# Changing a minibinder against RNA polymerase sigma-70

The target is RNA polymerase subunit sigma-70 from Eubacteriales, possibly a single domain of it.

Target sequence: MLGSLMTYCKEEDGETLELLYRTYKNKMFYIALKLLEDSSEAENIVHDTFLILSEHLERIGDIKDKKTWNYIVTILKNRCFDWMRKQKYYKYTDDKENFNVEESLDAKENIFKNHLEEEIIIREKQELLIKLIMNLKYPYKEVLYLQYYNELGSKEIGEILSIKPDNVRKIASRARKILKEKMIEMGYGR

Starting binder: AEDDDDLSEEEEEKLKKKIVERYRKYAGSSSSASAKAFAFFLSGDPSPPDFLSDFYFNIYFDIFL

Backbone model:
């Protein structure tokens, strides 16, 4: 997905688009998936949203600013609703009675708002996750940082931490398992 | 032999400085703030939290979603 997006942007804008993608793709996908209940279309909508963003990068100041996220959410919502209108149109092929598309979309807007509220709840769970991560012994939390924040591979992480690449992969897997188990024990996640 | 306390505080701090130096090679030249953030994270300080919040969401996403 990111590779195809980079073909549509100016070369000087590539770093900005890449940072936007890494920062927000999972949040966007989560919201789209919950609304559309279709993983393939959620991916397509996220891609379409980033394509639009790539054409309007001058409107984005600080990538981490709430204004930037609000702008992204607006585009994402419009893309989801446009797709849902098309689906309702195809299902609404019966000419006997007018189907009220706007009432159906009003119900979907409430679903969209609910999933934005779930994203807020996930952020509150993030505070617990932060505490659990910071309690991991060296090098567990450092491996996760380098893997998720810097997006480094096992070889690069191993060079930074003086750890063999095979052990980096094992440490990362164990760290995620430990975090998952502790979160579940405390009543969060699945 | 004792398993848990292999390094003195001086040895541990020296190791952390070497790790931060090696990190700078991969974080790039624009990344003095990035190296400071990593050093805080390495020392156990969760500051600065704002740009790290998305890092934590992405871990949560991979674990649960």
């Amino acid at each position: 997905m990111l590779g195809s997006l980079m073909t549509y942007c100016k070369e000087e804008d590539g770093e900005t688009l890449e940072l936007l993608y890494r920062t927000y793709k999972n949040k966007m996908f989560y919201i789209a998936l919950k609304l559309l209940e279709d993983s393939s279309e959620a991916e397509n909508i996220v891609h379409d949203t980033f394509l639009i963003l790539s054409e309007h990068l001058e409107r984005i100041g600080d990538i981490k600013d709430k204004k930037t996220w609000n702008y992204i959410v607006t585009i994402l919502k419009n893309r989801c609703f446009d797709w849902m209108r098309k689906q309702k149109y195809y299902k609404y092929t019966d000419d006997k009675e007018n189907f009220n598309v706007e009432e159906s979309l009003d119900a979907k807007e409430n679903i969209f708002k609910n999933h934005l509220e779930e994203e807020i709840i996930i952020r509150e769970k993030q505070e617990l996750l932060i505490k659990l991560i910071m309690n991991l012994k060296y090098p567990y939390k450092e491996v996760l940082y380098l893997q998720y924040y810097n997006e480094l591979g096992s070889k690069e992480i191993g060079e930074i931490l003086s750890i063999k690449p095979d052990n980096v992969r094992k440490i990362a897997s164990r760290a995620r398992k430990i975090l998952k188990e502790k979160m579940i024990e405390m009543g969060y996640g699945r | 032999a004792e398993d848990d306390d292999d390094l003195s505080e001086e040895e541990e701090e020296k190791l952390k400085k070497k790790i931060v130096e090696r990190y700078r090679k991969y974080a790039g030249s624009s990344s003095s703030a990035s190296a400071k953030a990593f050093a805080f994270f390495l020392s156990g300080d969760p500051s600065p939290p704002d740009f790290l919040s998305d890092f934590y969401f992405n871990i949560y996403f991979d674990i649960f979603l």

All structures here are computed, and every shift in binding is a model's judgment of the predicted interface, not a measurement.

## 1. L42F

Leu42, in the binder's second helix, rests against target Glu142. With phenylalanine there, computed binding goes down. The ring keeps Glu142 and also reaches target Tyr138, so the contacts alone don't explain the loss. The starting binder remains the running best.

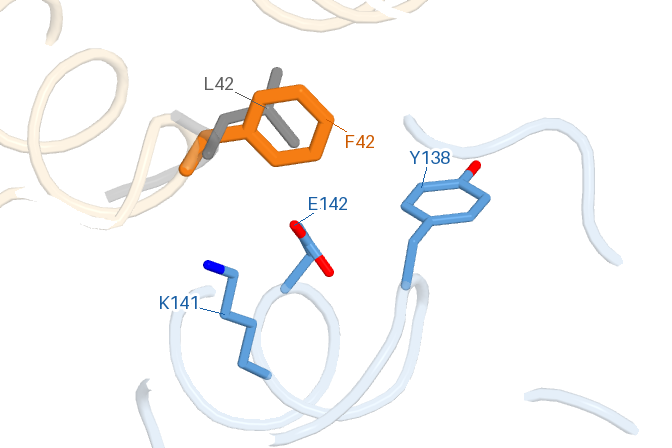
L42F beside target Tyr138, Lys141 and Glu142, with the old side chain in gray, the new one in orange and target residues in blue. Throughout, dashed lines are the polar contacts of just the one model drawn; only those that persist from model to model count as bonds in the text.

## 2. I63E

In the binder's third helix, Ile63 lies against target Arg176, Leu179 and Lys180. The change brings a predicted loss. Glutamate forms a salt bridge with Arg176 and a hydrogen bond to target Tyr148, but gives up Leu179 and Lys180, while binder Asp62 loses its own bond to Tyr148. Despite the nearby positive charges, this spot probably favors a nonpolar group against the leucine and the hydrocarbon stems of arginine and lysine.

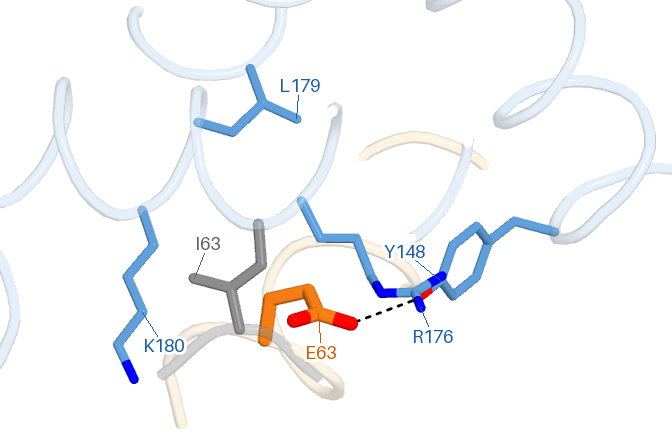
I63E with target Tyr148, Arg176, Leu179 and Lys180.

## 3. Y23L

Tyr23, in the binder's first helix, touches target Leu146, Asn150 and Ile160 and hydrogen-bonds to Asn150. Computed binding falls with leucine. It still meets Leu146 and Asn150, but loses Ile160 and cannot make the side-chain hydrogen bond. Nearby contacts are reshuffled too, with binder Phe38 leaving Leu146. Leucine likely lacks the reach and polar tip that suit this site.

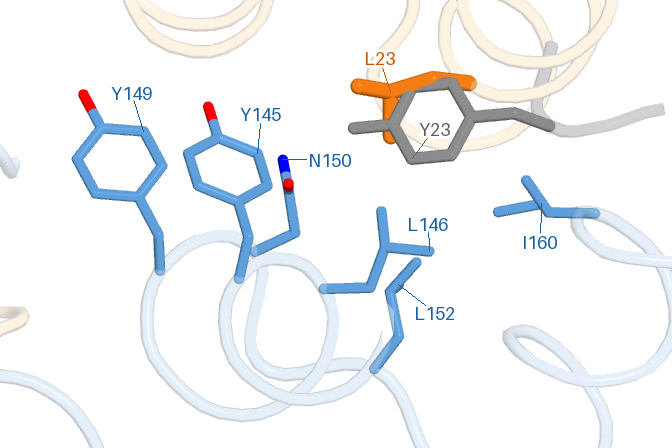
Y23L among target Leu146, Asn150, Ile160 and their neighbors.

## 4. Y23P

Proline now replaces the same binder tyrosine, with its contacts to target Leu146, Asn150 and Ile160. The predicted loss is large, and the binder can no longer be placed reliably on the target. Proline removes the aromatic ring and has no backbone NH for helical hydrogen bonding, so it may damage both the contact and the helix presenting it.

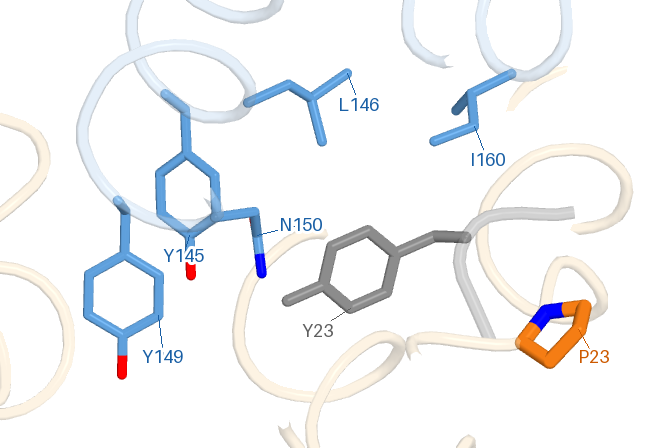
Y23P overlaid on the earlier pose, near target Leu146, Asn150 and Ile160.

## 5. Y23W

This design puts a larger aromatic in binder Tyr23's place between target Leu146, Asn150 and Ile160. Computed binding goes down. Tryptophan keeps Ile160 and a hydrogen bond to Asn150, but misses Leu146, and binder Phe51 loses target Tyr149. The hydrogen bond alone is apparently not enough: of the residues tried, only tyrosine meets all three partners, and it stays.

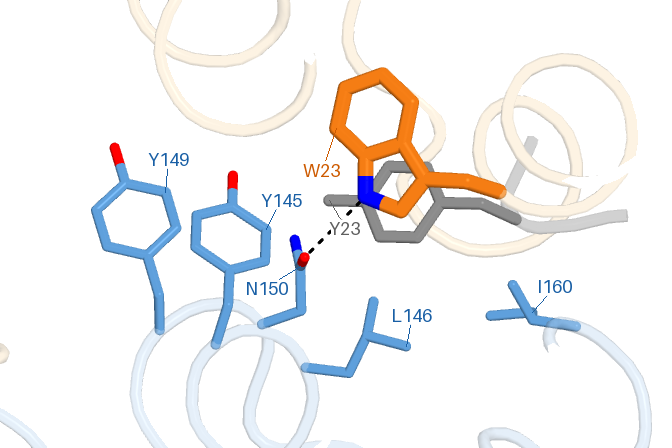
Y23W with target Leu146, Tyr149, Asn150 and Ile160.

## 6. Y26I

Further along the binder's first helix, Tyr26 contacts target Leu152, Glu156, Glu159 and Ile160, with a hydrogen bond to Glu159. Isoleucine gives a predicted gain, and this design becomes the running best. It retains Glu156, Glu159 and Ile160 while dropping Leu152 and the hydrogen bond. Fewer contacts don't account for a gain, though a compact nonpolar side chain may sit more comfortably against Ile160 and the glutamate stems.

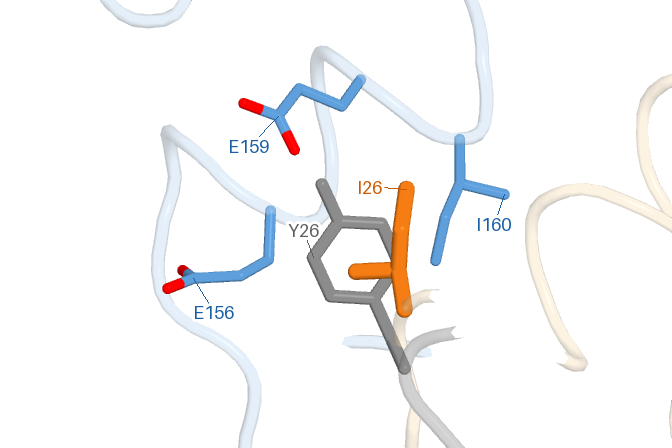
Y26I against target Glu156, Glu159 and Ile160, with the old binder overlaid on the new pose.

## 7. E2V

Glu2, in the binder's N-terminal tail, has no lasting contact with the target. Computed binding is essentially unchanged. Valine finds no consistent partner either, which probably explains why removing the charge matters so little. The change is not kept.

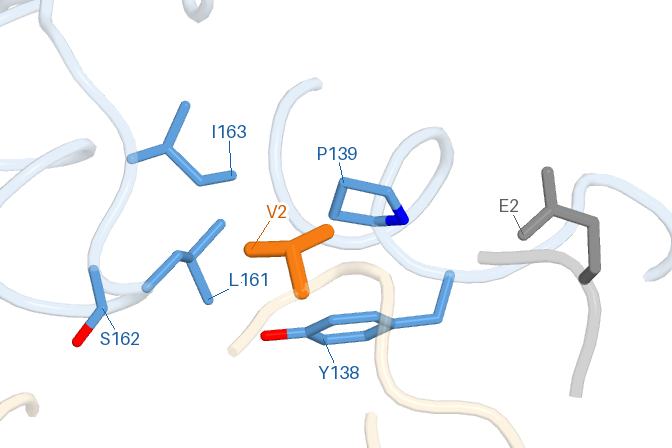
E2V with target Tyr138, Pro139, Leu161, Ser162 and Ile163, the old binder overlaid on the new pose.

## 8. R22H

From the binder's first helix, Arg22 hydrogen-bonds to target Ser162 and to the backbone of Glu159 and Ile160, also leaning on Ile160. Histidine sends computed binding sharply down and leaves no trustworthy model of the complex. Arginine's long side chain ends in several hydrogen-bond donors, and the shorter, mostly neutral histidine likely cannot span the same acceptors.

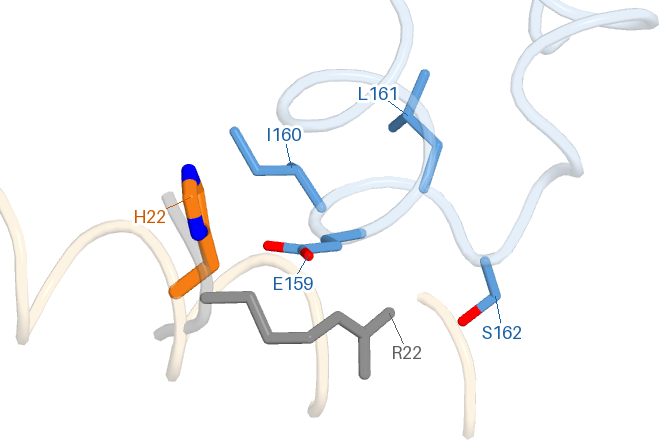
R22H overlaid on the earlier pose, beside target Glu159, Ile160, Leu161 and Ser162.

## 9. L15F

Leu15 sits earlier in the binder's first helix and does not consistently reach the target. There is no appreciable predicted gain or loss. Phenylalanine does touch target Tyr138, but this contact at the rim seems to add little, so the running best keeps leucine.

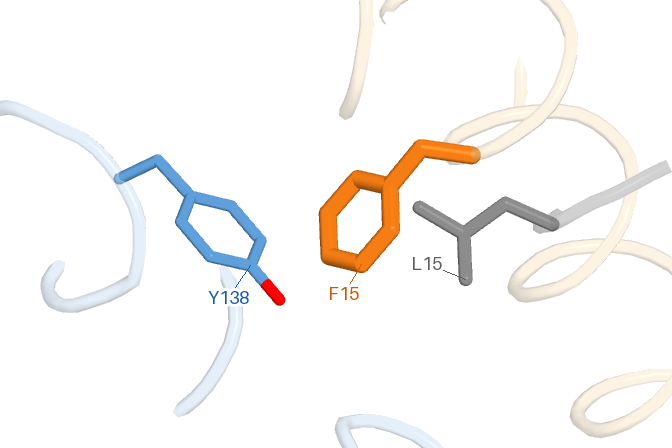
L15F next to target Tyr138.

## 10. F41Q

Phe41, in the binder's second helix, nestles against target Met134, Lys141 and Tyr145, with a backbone hydrogen bond to Lys141. The result is a large predicted loss. Of those contacts, glutamine keeps only Tyr145. Binder Phe38 also loses Tyr145, and binder Arg22 loses its bond to the target Glu159 backbone. A few contacts appear elsewhere, but a polar amide is probably a poor substitute for a ring that anchors the helix on a largely nonpolar patch.

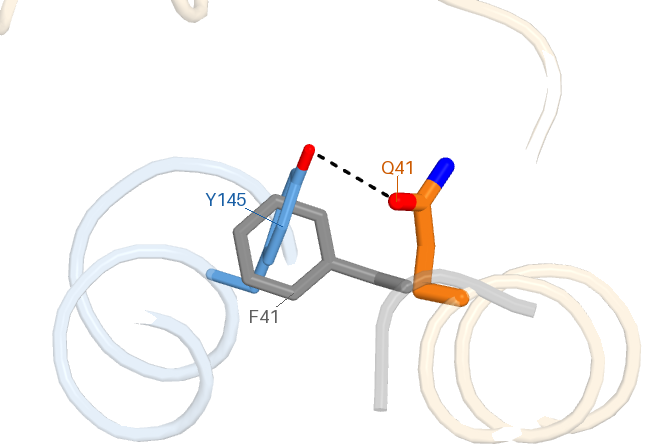
F41Q near target Tyr145, with the old binder overlaid on the new pose.

## 11. L52F

Leu52, in the loop just before the binder's third helix, touches target Tyr145 and Tyr149. Computed binding holds about level, and the change is not kept. Phenylalanine makes no persistent target contact, while binder Asp54 gains a salt bridge with target Lys27. Leucine's contacts may be dispensable, or the new bridge may offset their loss.

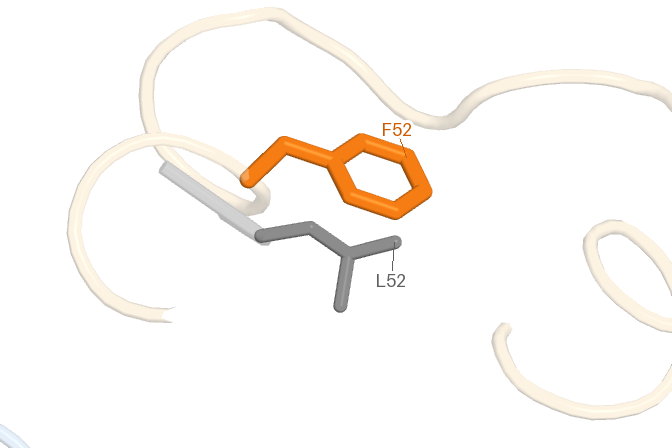
L52F with the old binder overlaid on the new pose and no target residue close enough to draw.

## 12. S31A

Ser31, in the loop after the binder's first helix, only grazes target Glu15. Alanine produces a predicted loss. It has no regular target partner, but so faint a lost contact hardly explains the result. The serine hydroxyl might help shape the loop.

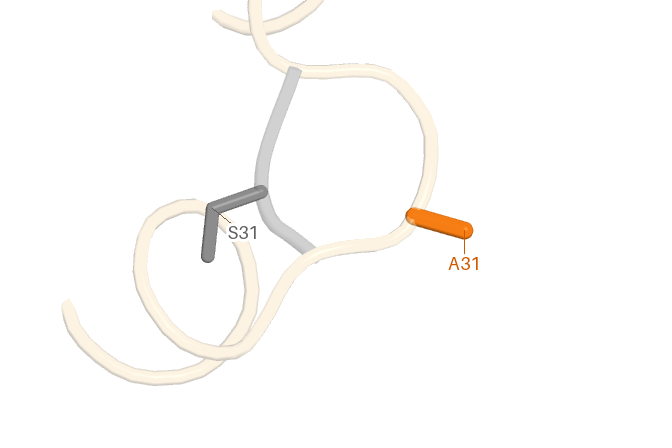
S31A with the old binder overlaid on the new pose and no target residue within drawing range.

## 13. Y60R

In the running best, Tyr60 of the binder's third helix touches target Ile122, Lys125 and Met183 and hydrogen-bonds to Lys125. Computed binding drops. Arginine merely brushes Ile122. Binder Phe57 also loses Ile122, and binder Phe64 loses target Lys180 and Ile184. The missing ring surface is a likely cause, perhaps compounded by a positive charge near Lys125.

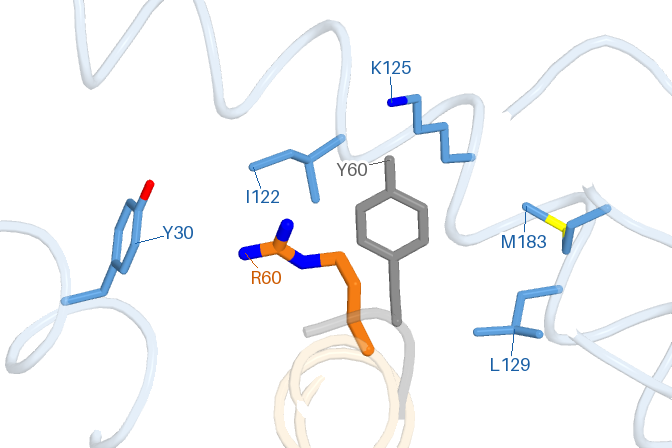
Y60R with target Ile122, Lys125, Leu129 and Met183.

## 14. D54E

Asp54, near the start of the binder's third helix, contacts target Thr23. Lengthening it leaves computed binding about where it was. Glutamate reaches target Tyr24 and Lys27 as well as Thr23, but forms no salt bridge, so these extra touches may be worth little. Aspartate stays.

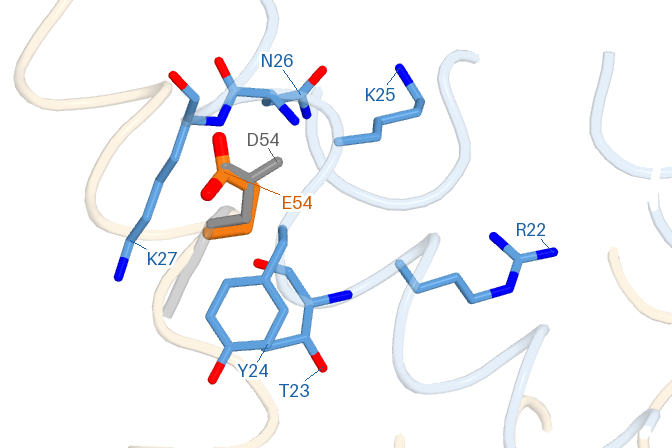
D54E beside target Thr23, Tyr24, Asn26 and Lys27.

## 15. Y60N

Here a small, neutral amide replaces binder Tyr60, which spans target Ile122, Lys125 and Met183. This is a predicted loss. Asparagine touches only Lys125, without the hydrogen bond, and binder Arg22 loses its bond to the target Glu159 backbone. Since charged and neutral replacements both fare worse, the shared cause is probably the loss of tyrosine's broad ring and well-placed hydroxyl.

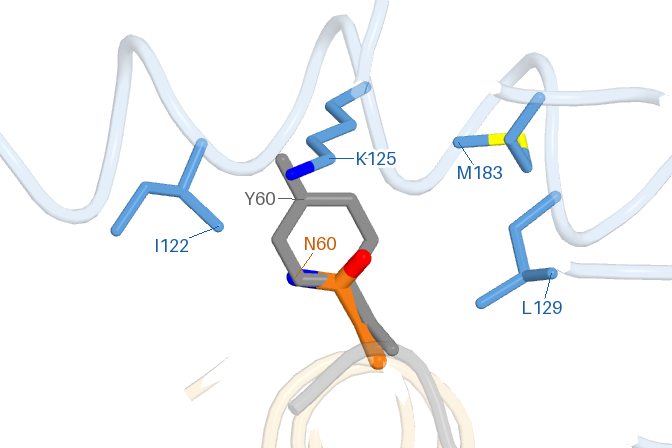
Y60N with target Ile122, Lys125, Leu129 and Met183.

## 16. L52G

This change removes the side chain of binder Leu52, which lies against target Tyr145 and Tyr149. Computed binding goes up by a large margin, making this the running best.

Glycine itself has no stable target contact, but the binder shifts its pose. Binder Phe51 gains target Ile130, and binder Asp54 gains a hydrogen bond to target Asn26 and a salt bridge with Lys27. Meanwhile binder Phe55 leaves target Tyr145, and binder Phe57 and Tyr60 leave target Ile122.

L52F also lost the tyrosine contacts and gained that salt bridge, with no net effect, so those alone are unlikely to be the reason. More plausibly, glycine's small size and backbone freedom let the third helix settle differently.

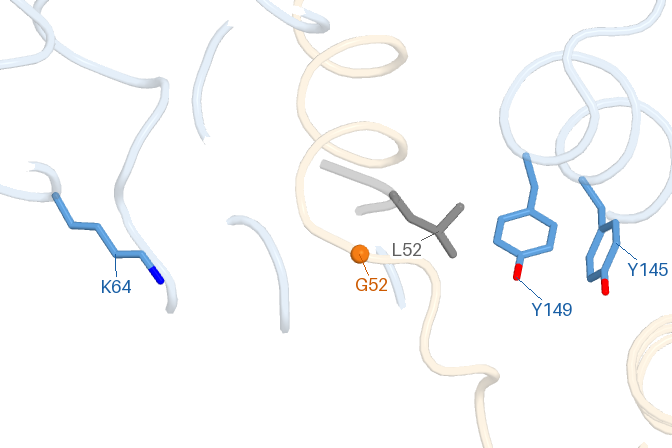
L52G with target Lys64, Tyr145 and Tyr149.

## What the target favors

The best design overall carries Y26I and L52G. It shows a large predicted gain over the start, and its interface is modelled with confidence.

Final binder: AEDDDDLSEEEEEKLKKKIVERYRKIAGSSSSASAKAFAFFLSGDPSPPDFGSDFYFNIYFDIFL

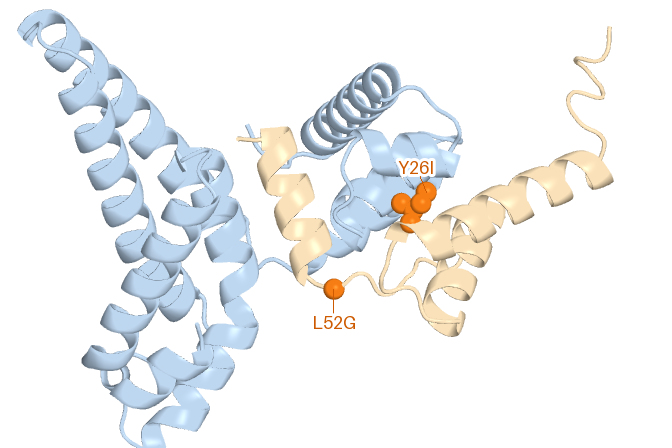
The final complex, with the target in pale blue, the binder in pale orange and the changed positions as orange spheres.

On the binder's first helix, the predictions favor arginine at 22 for target Ser162 and the Glu159 and Ile160 backbone, tyrosine at 23 for target Leu146, Asn150 and Ile160, and a compact isoleucine at 26. On the second helix, they favor the Phe41 ring against target Met134, Lys141 and Tyr145, with leucine beside it at 42. In the loops, they prefer serine at 31 and glycine at 52.

On the third helix, they favor nonpolar Ile63 and aromatic Tyr60, although both were tested before the pose shifted and Tyr60 now meets target Glu119 and Met183. Binder Asp54 and Asp62 pair with target Lys27 and Lys34, respectively. Binder Phe55, Tyr56, Phe57, Phe61 and Phe64 cover much of the nonpolar surface, but were never varied.

The predictions argue most strongly against histidine at binder position 22, proline at 23 and glutamine at 41. More broadly, they disfavor trading well-seated rings or nonpolar side chains for polar ones, even for a salt bridge, and give no reward for the extra contacts made by larger residues at 15, 42 and 54.